The target was a DUF6883 domain-containing protein from Pseudomonadota.

Target sequence: MLDPAHPKNQTKANWFDQALGFNQSNWQNLASQLYFDPATAVATKSTQYGQTYEQVIPIAGVNGKTINTTFVFLQDNTGTVRLVTGIPAKK

Starting nanobody, numbered sequentially: EVQLVESGGGLVQPGGSLTLSCAASGFISGEYNMAWYRQAPGKKRELVAFILDFGLTDYMDSVKGRFTISRDNAKNSVYLQMNSLRAEDTAVYYCAAWDIGYLEDSWGQGTLVTVSS

Here is the predicted structure of the unmutated complex.
């Protein structure tokens, strides 16, 4: 069991802020750029709630940078797709 | 093992407000996503709002501008502020959680919200 005070969430949030300038005041900008395209997304895992996918999206940051960023989606058994998470880029 | 306990439901008049809370126990890390679902009698459970581990939020269209999801990682808690409640918001509300390393949802037992005059 990992320590619940562990700063992993802060590391991801910090990456989105430092790399692209996203925070609570502008998450809608990031959200508006996200998409799921089954033709280009890569299926990763089948679960009891549906199929997960990874989608690489060129995200335009509010700081003027564009970074190819991986997002994880879940398509549930009704076909509805929801965002699961973003994976910070290494470069 | 993750356990989720919803609270804050009750009877409220149309136009009123309620704050739902979801207290988590047994969570391993702060890298988990949280969501609120609801289920009205005779209807399928539907996603109301979610908040991702890095803070991104989104809402179903019918609650946008009225509901706000938030989290307090120090308390392992997520909240749903519900304003301008309508009769169609009447449902049992469920908290759910998942992370990248554990893609199956964990569910609480639910808290009833009744919106009635």
């Amino acid at each position: 069991m990992l320590d619940p005070a562990h700063p992993k969430n802060q590391t991801k949030a910090n990456w989105f802020d430092q790399a692209l300038g996203f925070n609570q005041s502008n998450w809608q900008n990031l959200a508006s750029q996200l998409y799921f395209d089954p033709a280009t997304a890569v299926a990763t895992k089948s679960t009891q709630y549906g199929q997960t996918y990874e989608q690489v999206i060129p995200i335009a940051g509010v700081n003027g940078k564009t970074i190819n960023t991986t997002f994880v989606f879940l398509q549930d058994n009704t076909g509805t797709v929801r965002l699961v998470t973003g994976i910070p880029a290494k470069k | 093992e993750v356990q989720l306990v919803e609270s804050g439901g009750g009877l409220v008049q149309p136009g009123g407000s309620l704050t739902l809370s979801c207290a988590a126990s047994g969570f391993i890390s702060g890298e988990y996503n949280m969501a609120w679902y609801r289920q009205a009698p005779g209807k399928k459970r539907e996603l109301v709002a979610f908040i991702l581990d890095f803070g991104l939020t989104d809402y179903m269209d019918s609650v946008k501008g009225r509901f706000t999801i938030s989290r307090d990682n120090a308390k392992n808690s997520v909240y749903l502020q519900m304003n301008s409640l309508r009769a169609e918001d009447t449902a049992v509300y469920y908290c759910a959680a998942w992370d990248i390393g554990y893609l199956e949802d964990s569910w609480g037992q639910g808290t009833l919200v009744t919106v009635s005059s």

All structures were computed, and every statement about binding was inferred from them rather than measured.

## Variant 1

Valine in place of Phe54 and methionine in place of Gly55, both in the binder's CDR2, ranked lower than the starting design. Neither design was placed reliably on the target, so contacts could not explain the difference.

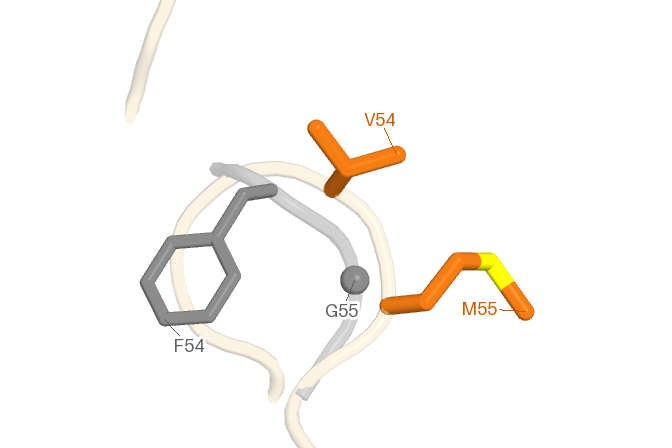
Val54 and Met55 (orange) overlaid on the old residues (gray), with no target residue (otherwise blue) near enough to draw. Here and below, any dashes link polar atoms that lie close in one sampled model; the discussion ignores those that don't recur across predictions.

## Variant 2

Tyrosine in place of Asp53 in CDR2 was predicted to impair binding. The mutation exchanged a negative charge for a bulky ring, and the binding mode remained uncertain.

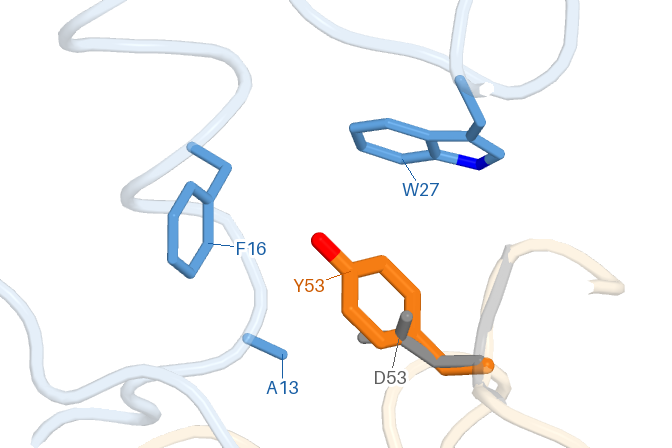
Tyrosine overlaid on Asp53, with target Ala13, Phe16 and Trp27.

## Variant 3

Valine in place of Phe54, this time alone, lowered predicted affinity. The aromatic ring may have been useful, although no dependable complex was available to show how.

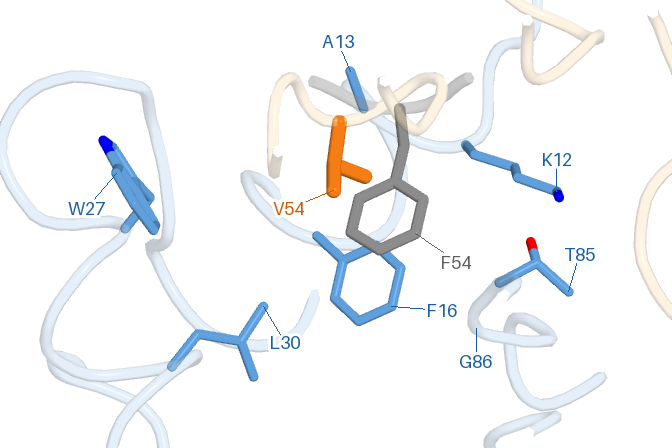
Valine in place of Phe54, with target Lys12, Phe16, Trp27 and Thr85.

## Variant 4

Histidine in place of Asp53 was predicted to be damaging. The binder's placement was still unresolved, but two unfavorable replacements suggested a preference for aspartate's charge or size.

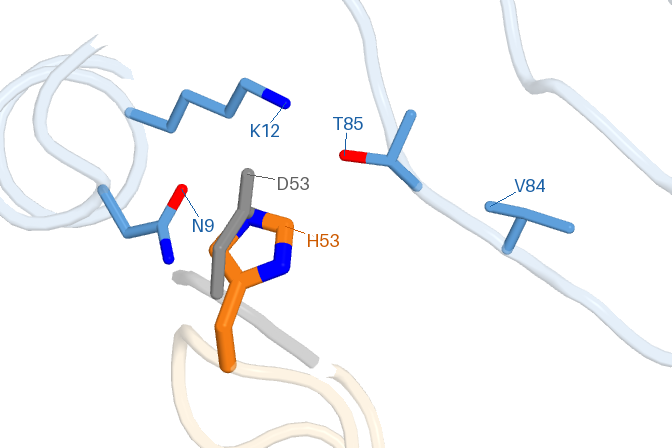
Histidine in place of Asp53, with target Asn9, Lys12, Val84 and Thr85.

## Variant 5

Leucine in place of Gly55, together with methionine in place of Ile100 in CDR3, ranked lower. No trustworthy interface emerged, and the two effects could not be separated. The starting design remained the incumbent.

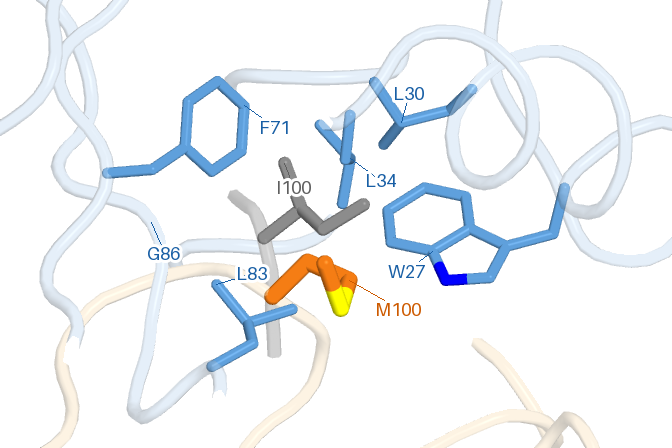
Methionine overlaid on Ile100, with target Trp27, Leu30, Leu34 and Leu83.

## Variant 6

Serine in place of Asn33 in CDR1 was predicted to improve binding, and this variant became the incumbent. The binder now adopted a well-defined pose, although Ser33 only grazed target Val84. So light a contact hardly explained the gain; the smaller side chain may instead have let neighboring residues settle against the target.

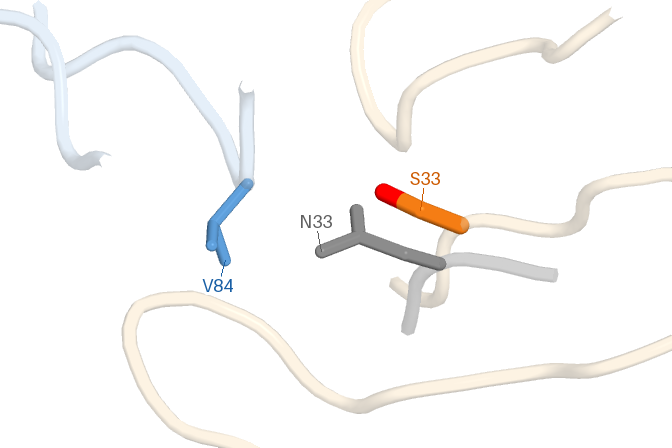
Serine in place of Asn33, with target Val84.

## Variant 7

With isoleucine in place of Leu56 in CDR2, predicted affinity was far lower. Leucine had rested against a hydrophobic patch formed by the target's helical residues Trp27, Leu30 and Ala31, whereas the variant could not be positioned reliably. Since both side chains are nonpolar and equally large, isoleucine's branching next to the backbone may have spoiled the fit.

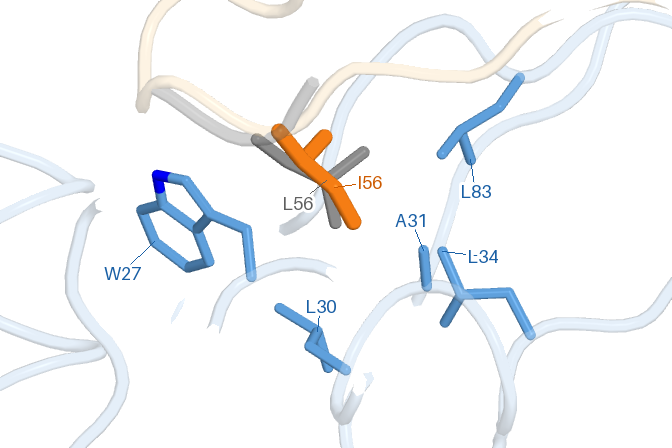
Isoleucine in place of Leu56, with target Trp27, Leu30 and Ala31.

## Variant 8

Methionine in place of Ser29 in CDR1 and isoleucine in place of Leu103 in CDR3 were together predicted to weaken binding. Neither residue at position 29 engaged the target consistently. Position 103 exchanged target Val84 for Thr47, Thr52 and Leu74, while new hydrogen bonds joined binder Ser33 to the target's Val84 backbone and the binder's Gly101 backbone to target Lys45. These contacts did not explain the decline, and both mutations were dropped.

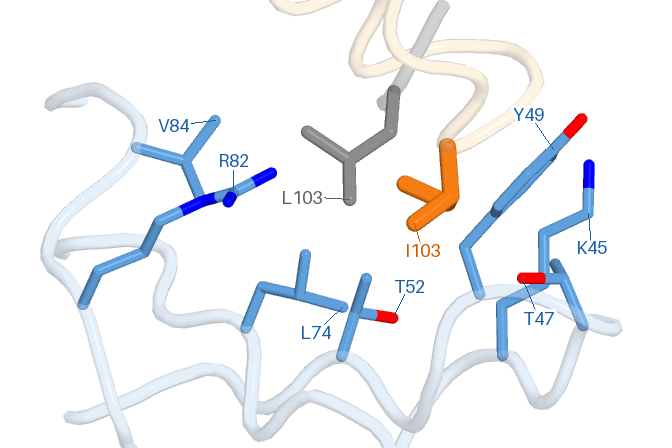
Isoleucine in place of Leu103, with target Thr47, Thr52, Leu74 and Val84.

## Variant 9

Glutamate in place of Asp105 in CDR3 ranked far higher and was carried forward. Aspartate had formed a salt bridge with Arg82 on a target strand. Glutamate kept it, lay against Tyr49 in a target loop and made a backbone hydrogen bond to that tyrosine. Binder Trp98 also gained packing against target Leu74. The extra methylene plausibly let CDR3 seat more closely while preserving the charge pair.

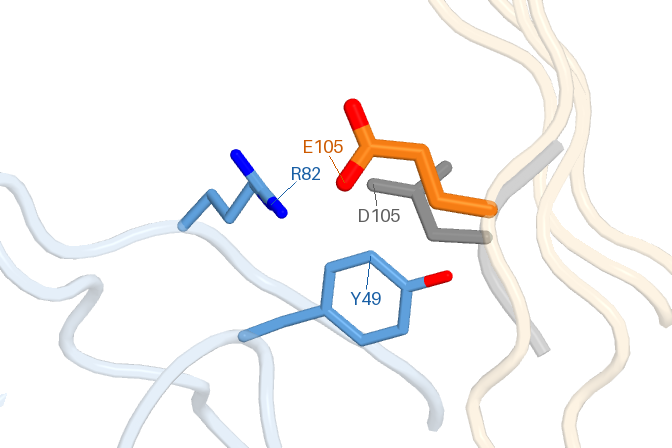
Glutamate in place of Asp105, with target Tyr49 and Arg82.

## Variant 10

Threonine in place of Ser33 gave lower predicted affinity than the incumbent. Where serine had only brushed target Val84, threonine formed a hydrogen bond to its backbone. As asparagine had also fared worse than serine, small size may have mattered more here than an added bond.

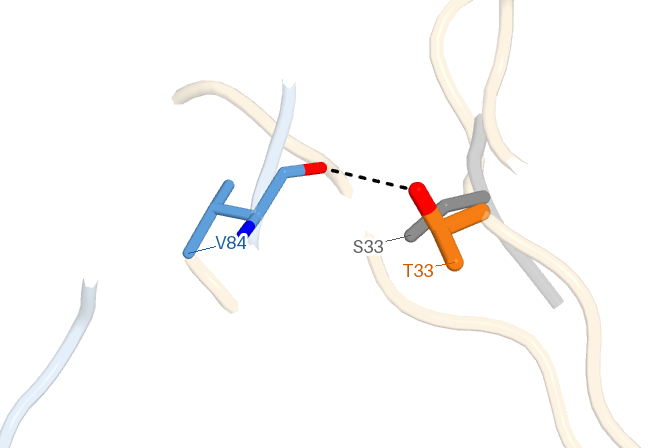
Threonine in place of Ser33, with target Val84.

## Variant 11

Tryptophan in place of Leu52 in CDR2 was predicted to be severely damaging. Leucine had fitted against Leu83 and Thr85 on a target strand, and with tryptophan no convincing complex remained. The indole was probably too large for this space.

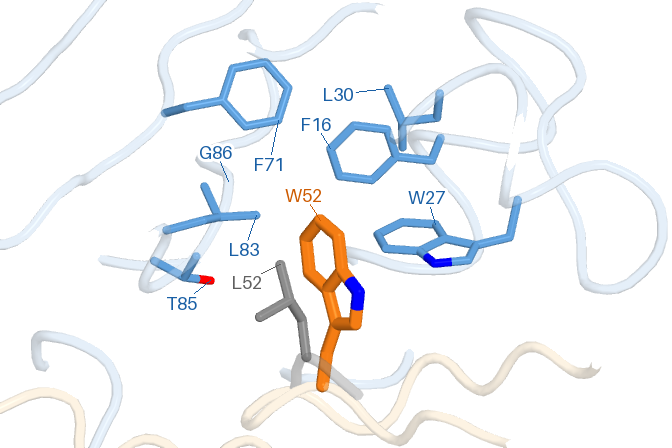
Tryptophan in place of Leu52, with target Phe16, Trp27, Leu83 and Thr85.

## Variant 12

Methionine in place of Gly55, now as a single mutation, ranked far lower. The backbone hydrogen bond to target Trp27 persisted, but methionine added no contact and binder Leu56 lost its packing against target Ala31. Glycine may have permitted a CDR2 turn that a side chain would strain.

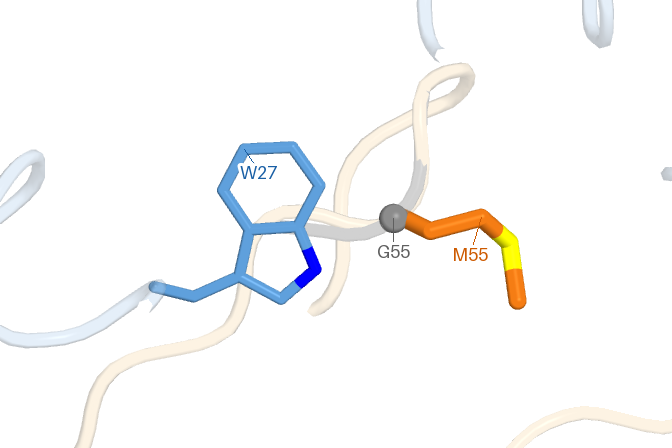
Methionine in place of Gly55, with target Trp27.

## Variant 13

Phenylalanine in place of Leu56 and valine in place of Ile100 were together predicted to strengthen binding, and both entered the incumbent. Phe56 retained contact with target Trp27, Leu30 and Ala31 and extended to Leu34 and Leu83, suggesting that the ring filled the hydrophobic patch more completely. Val100, like isoleucine, sat against target Thr85.

Binder Tyr37, Asp58 and Trp98 gained hydrogen bonds to target Arg82, Gln28 and the Val84 backbone, respectively. In exchange, binder Thr57 lost its backbone bond to Gln28, and Asp58 and Trp98 lost their respective packing against target Ala31 and Leu74. Neither mutation was tested alone, so the gain belonged to the pair.

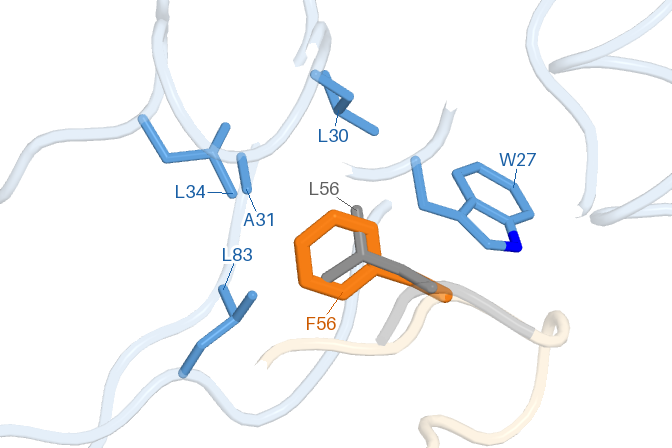
Phenylalanine in place of Leu56, with target Trp27, Leu30, Ala31, Leu34 and Leu83.

## Variant 14

Alanine in place of Tyr102 in CDR3 was predicted to impair binding. Tyrosine had covered target Tyr49, Leu74 and Val84 and hydrogen-bonded to Arg82, whereas alanine made no lasting contact. The hydrogen bonds from binder Tyr37, Trp98 and Gly101 also disappeared. New packing of binder Trp98 against target Tyr49 and Leu74, and of binder Leu103 against target Lys45, apparently did not compensate.

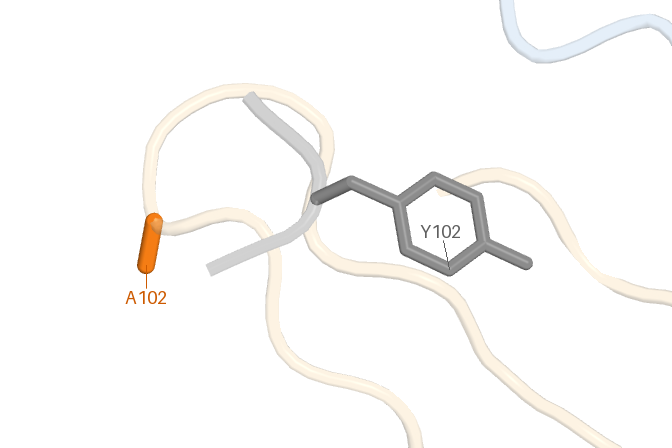
Alanine overlaid on Tyr102, with no target residue near enough to draw.

## Variant 15

Arginine in place of Tyr102 ranked lower than the incumbent. Despite its length, arginine found no stable partner. Binder Trp98 and Leu103 repacked as they had with alanine, Trp98 and Gly101 again lost their hydrogen bonds, and binder Phe54 lost contact with target Thr85. A cation was probably ill suited to a largely nonpolar site beside target Arg82.

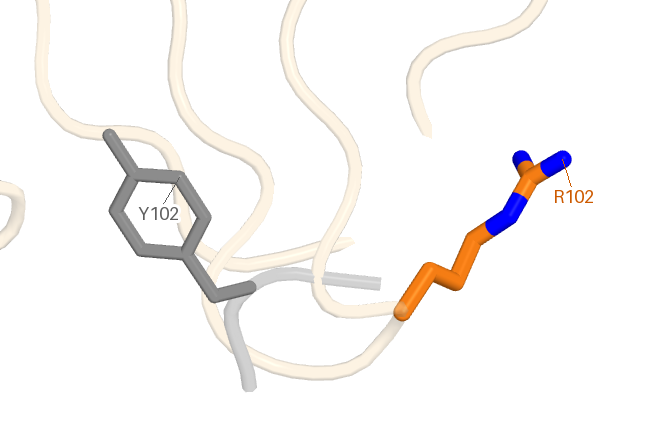
Arginine overlaid on Tyr102, with no target residue close enough to show.

## Variant 16

Serine in place of Asp53, combined with tyrosine in place of Phe54, lowered predicted affinity sharply. In the incumbent, Asp53 formed a salt bridge with target Lys12 and a hydrogen bond to Thr85, while Phe54 nestled among target Lys12, Phe16, Trp27, Thr85 and Gly86. The variant had no reliable binding mode. Loss of the charge, burial of a new hydroxyl, or both could have been responsible.

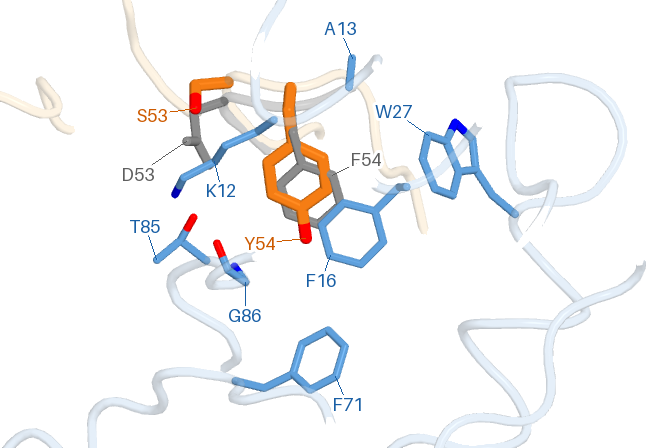
Ser53 and Tyr54 overlaid on the incumbent's pose, with target Lys12, Phe16, Trp27 and Thr85.

## Variant 17

Tryptophan in place of Phe54 and phenylalanine in place of Asp58, both in CDR2, were predicted to weaken binding greatly. Trp54 kept target Lys12 and Phe16 and reached Asn9, but lost Trp27, Thr85 and Gly86, as though too bulky for the pocket. Phe58 traded the hydrogen bond to target Gln28 for packing against Ala31.

In CDR3, Trp98 and Leu103 gained packing against target Arg82 and Thr52, respectively, but Trp98 lost its bond to target Val84 and binder Tyr102 left target Tyr49 and Leu74. The damage could not be assigned to either mutation alone.

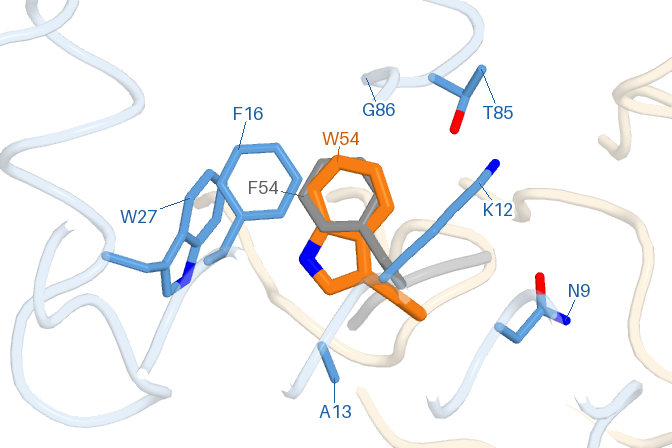
Tryptophan in place of Phe54, with target Asn9, Lys12, Phe16 and Trp27.

## Final design

Variant 13 was the best overall and ranked far higher than the starting design. It carried serine in place of Asn33, phenylalanine in place of Leu56, valine in place of Ile100 and glutamate in place of Asp105.

Final sequence: EVQLVESGGGLVQPGGSLTLSCAASGFISGEYSMAWYRQAPGKKRELVAFILDFGFTDYMDSVKGRFTISRDNAKNSVYLQMNSLRAEDTAVYYCAAWDVGYLEESWGQGTLVTVSS

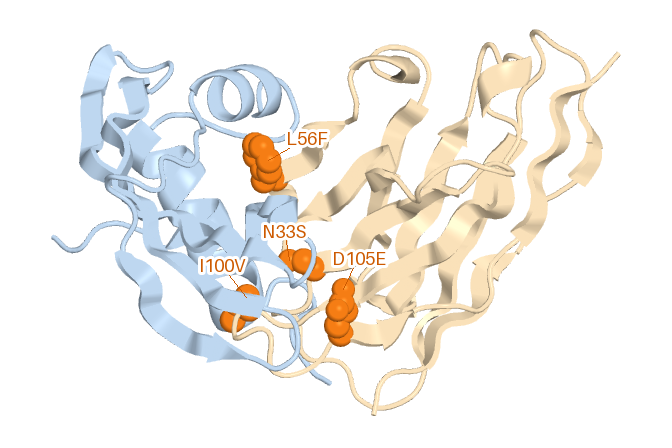
The final complex, with the target pale blue, the binder pale orange and the side chains that differ from the start as orange spheres.

## Preferences of the target

The predictions favored a hydrophobic CDR2 face spanning the target's helices and the strand from Leu83 to Gly86. Binder Phe50 and Leu52 lay on the strand, Phe54 met target Phe16 and Trp27, and Phe56 covered the patch around target Leu30. Glycine was preferred at position 55, and acidic side chains at 53 and 58 paired with target Lys12 and Gln28.

In CDR3, they favored tyrosine at 102 and glutamate at 105, both engaging target Tyr49 and Arg82. Framework Tyr37 also bonded to Arg82, while binder Trp98, Val100 and Gly101 held target Val84, Thr85 and Lys45, respectively. In CDR1, a small serine suited position 33.

The predictions disfavored tryptophan at 52, β-branched residues at 33, 54 and 56, methionine at 55, and every tested replacement of Asp53, Phe54 or Tyr102. Side-chain fit appeared to matter more than added contacts, which did not by themselves ensure higher predicted affinity.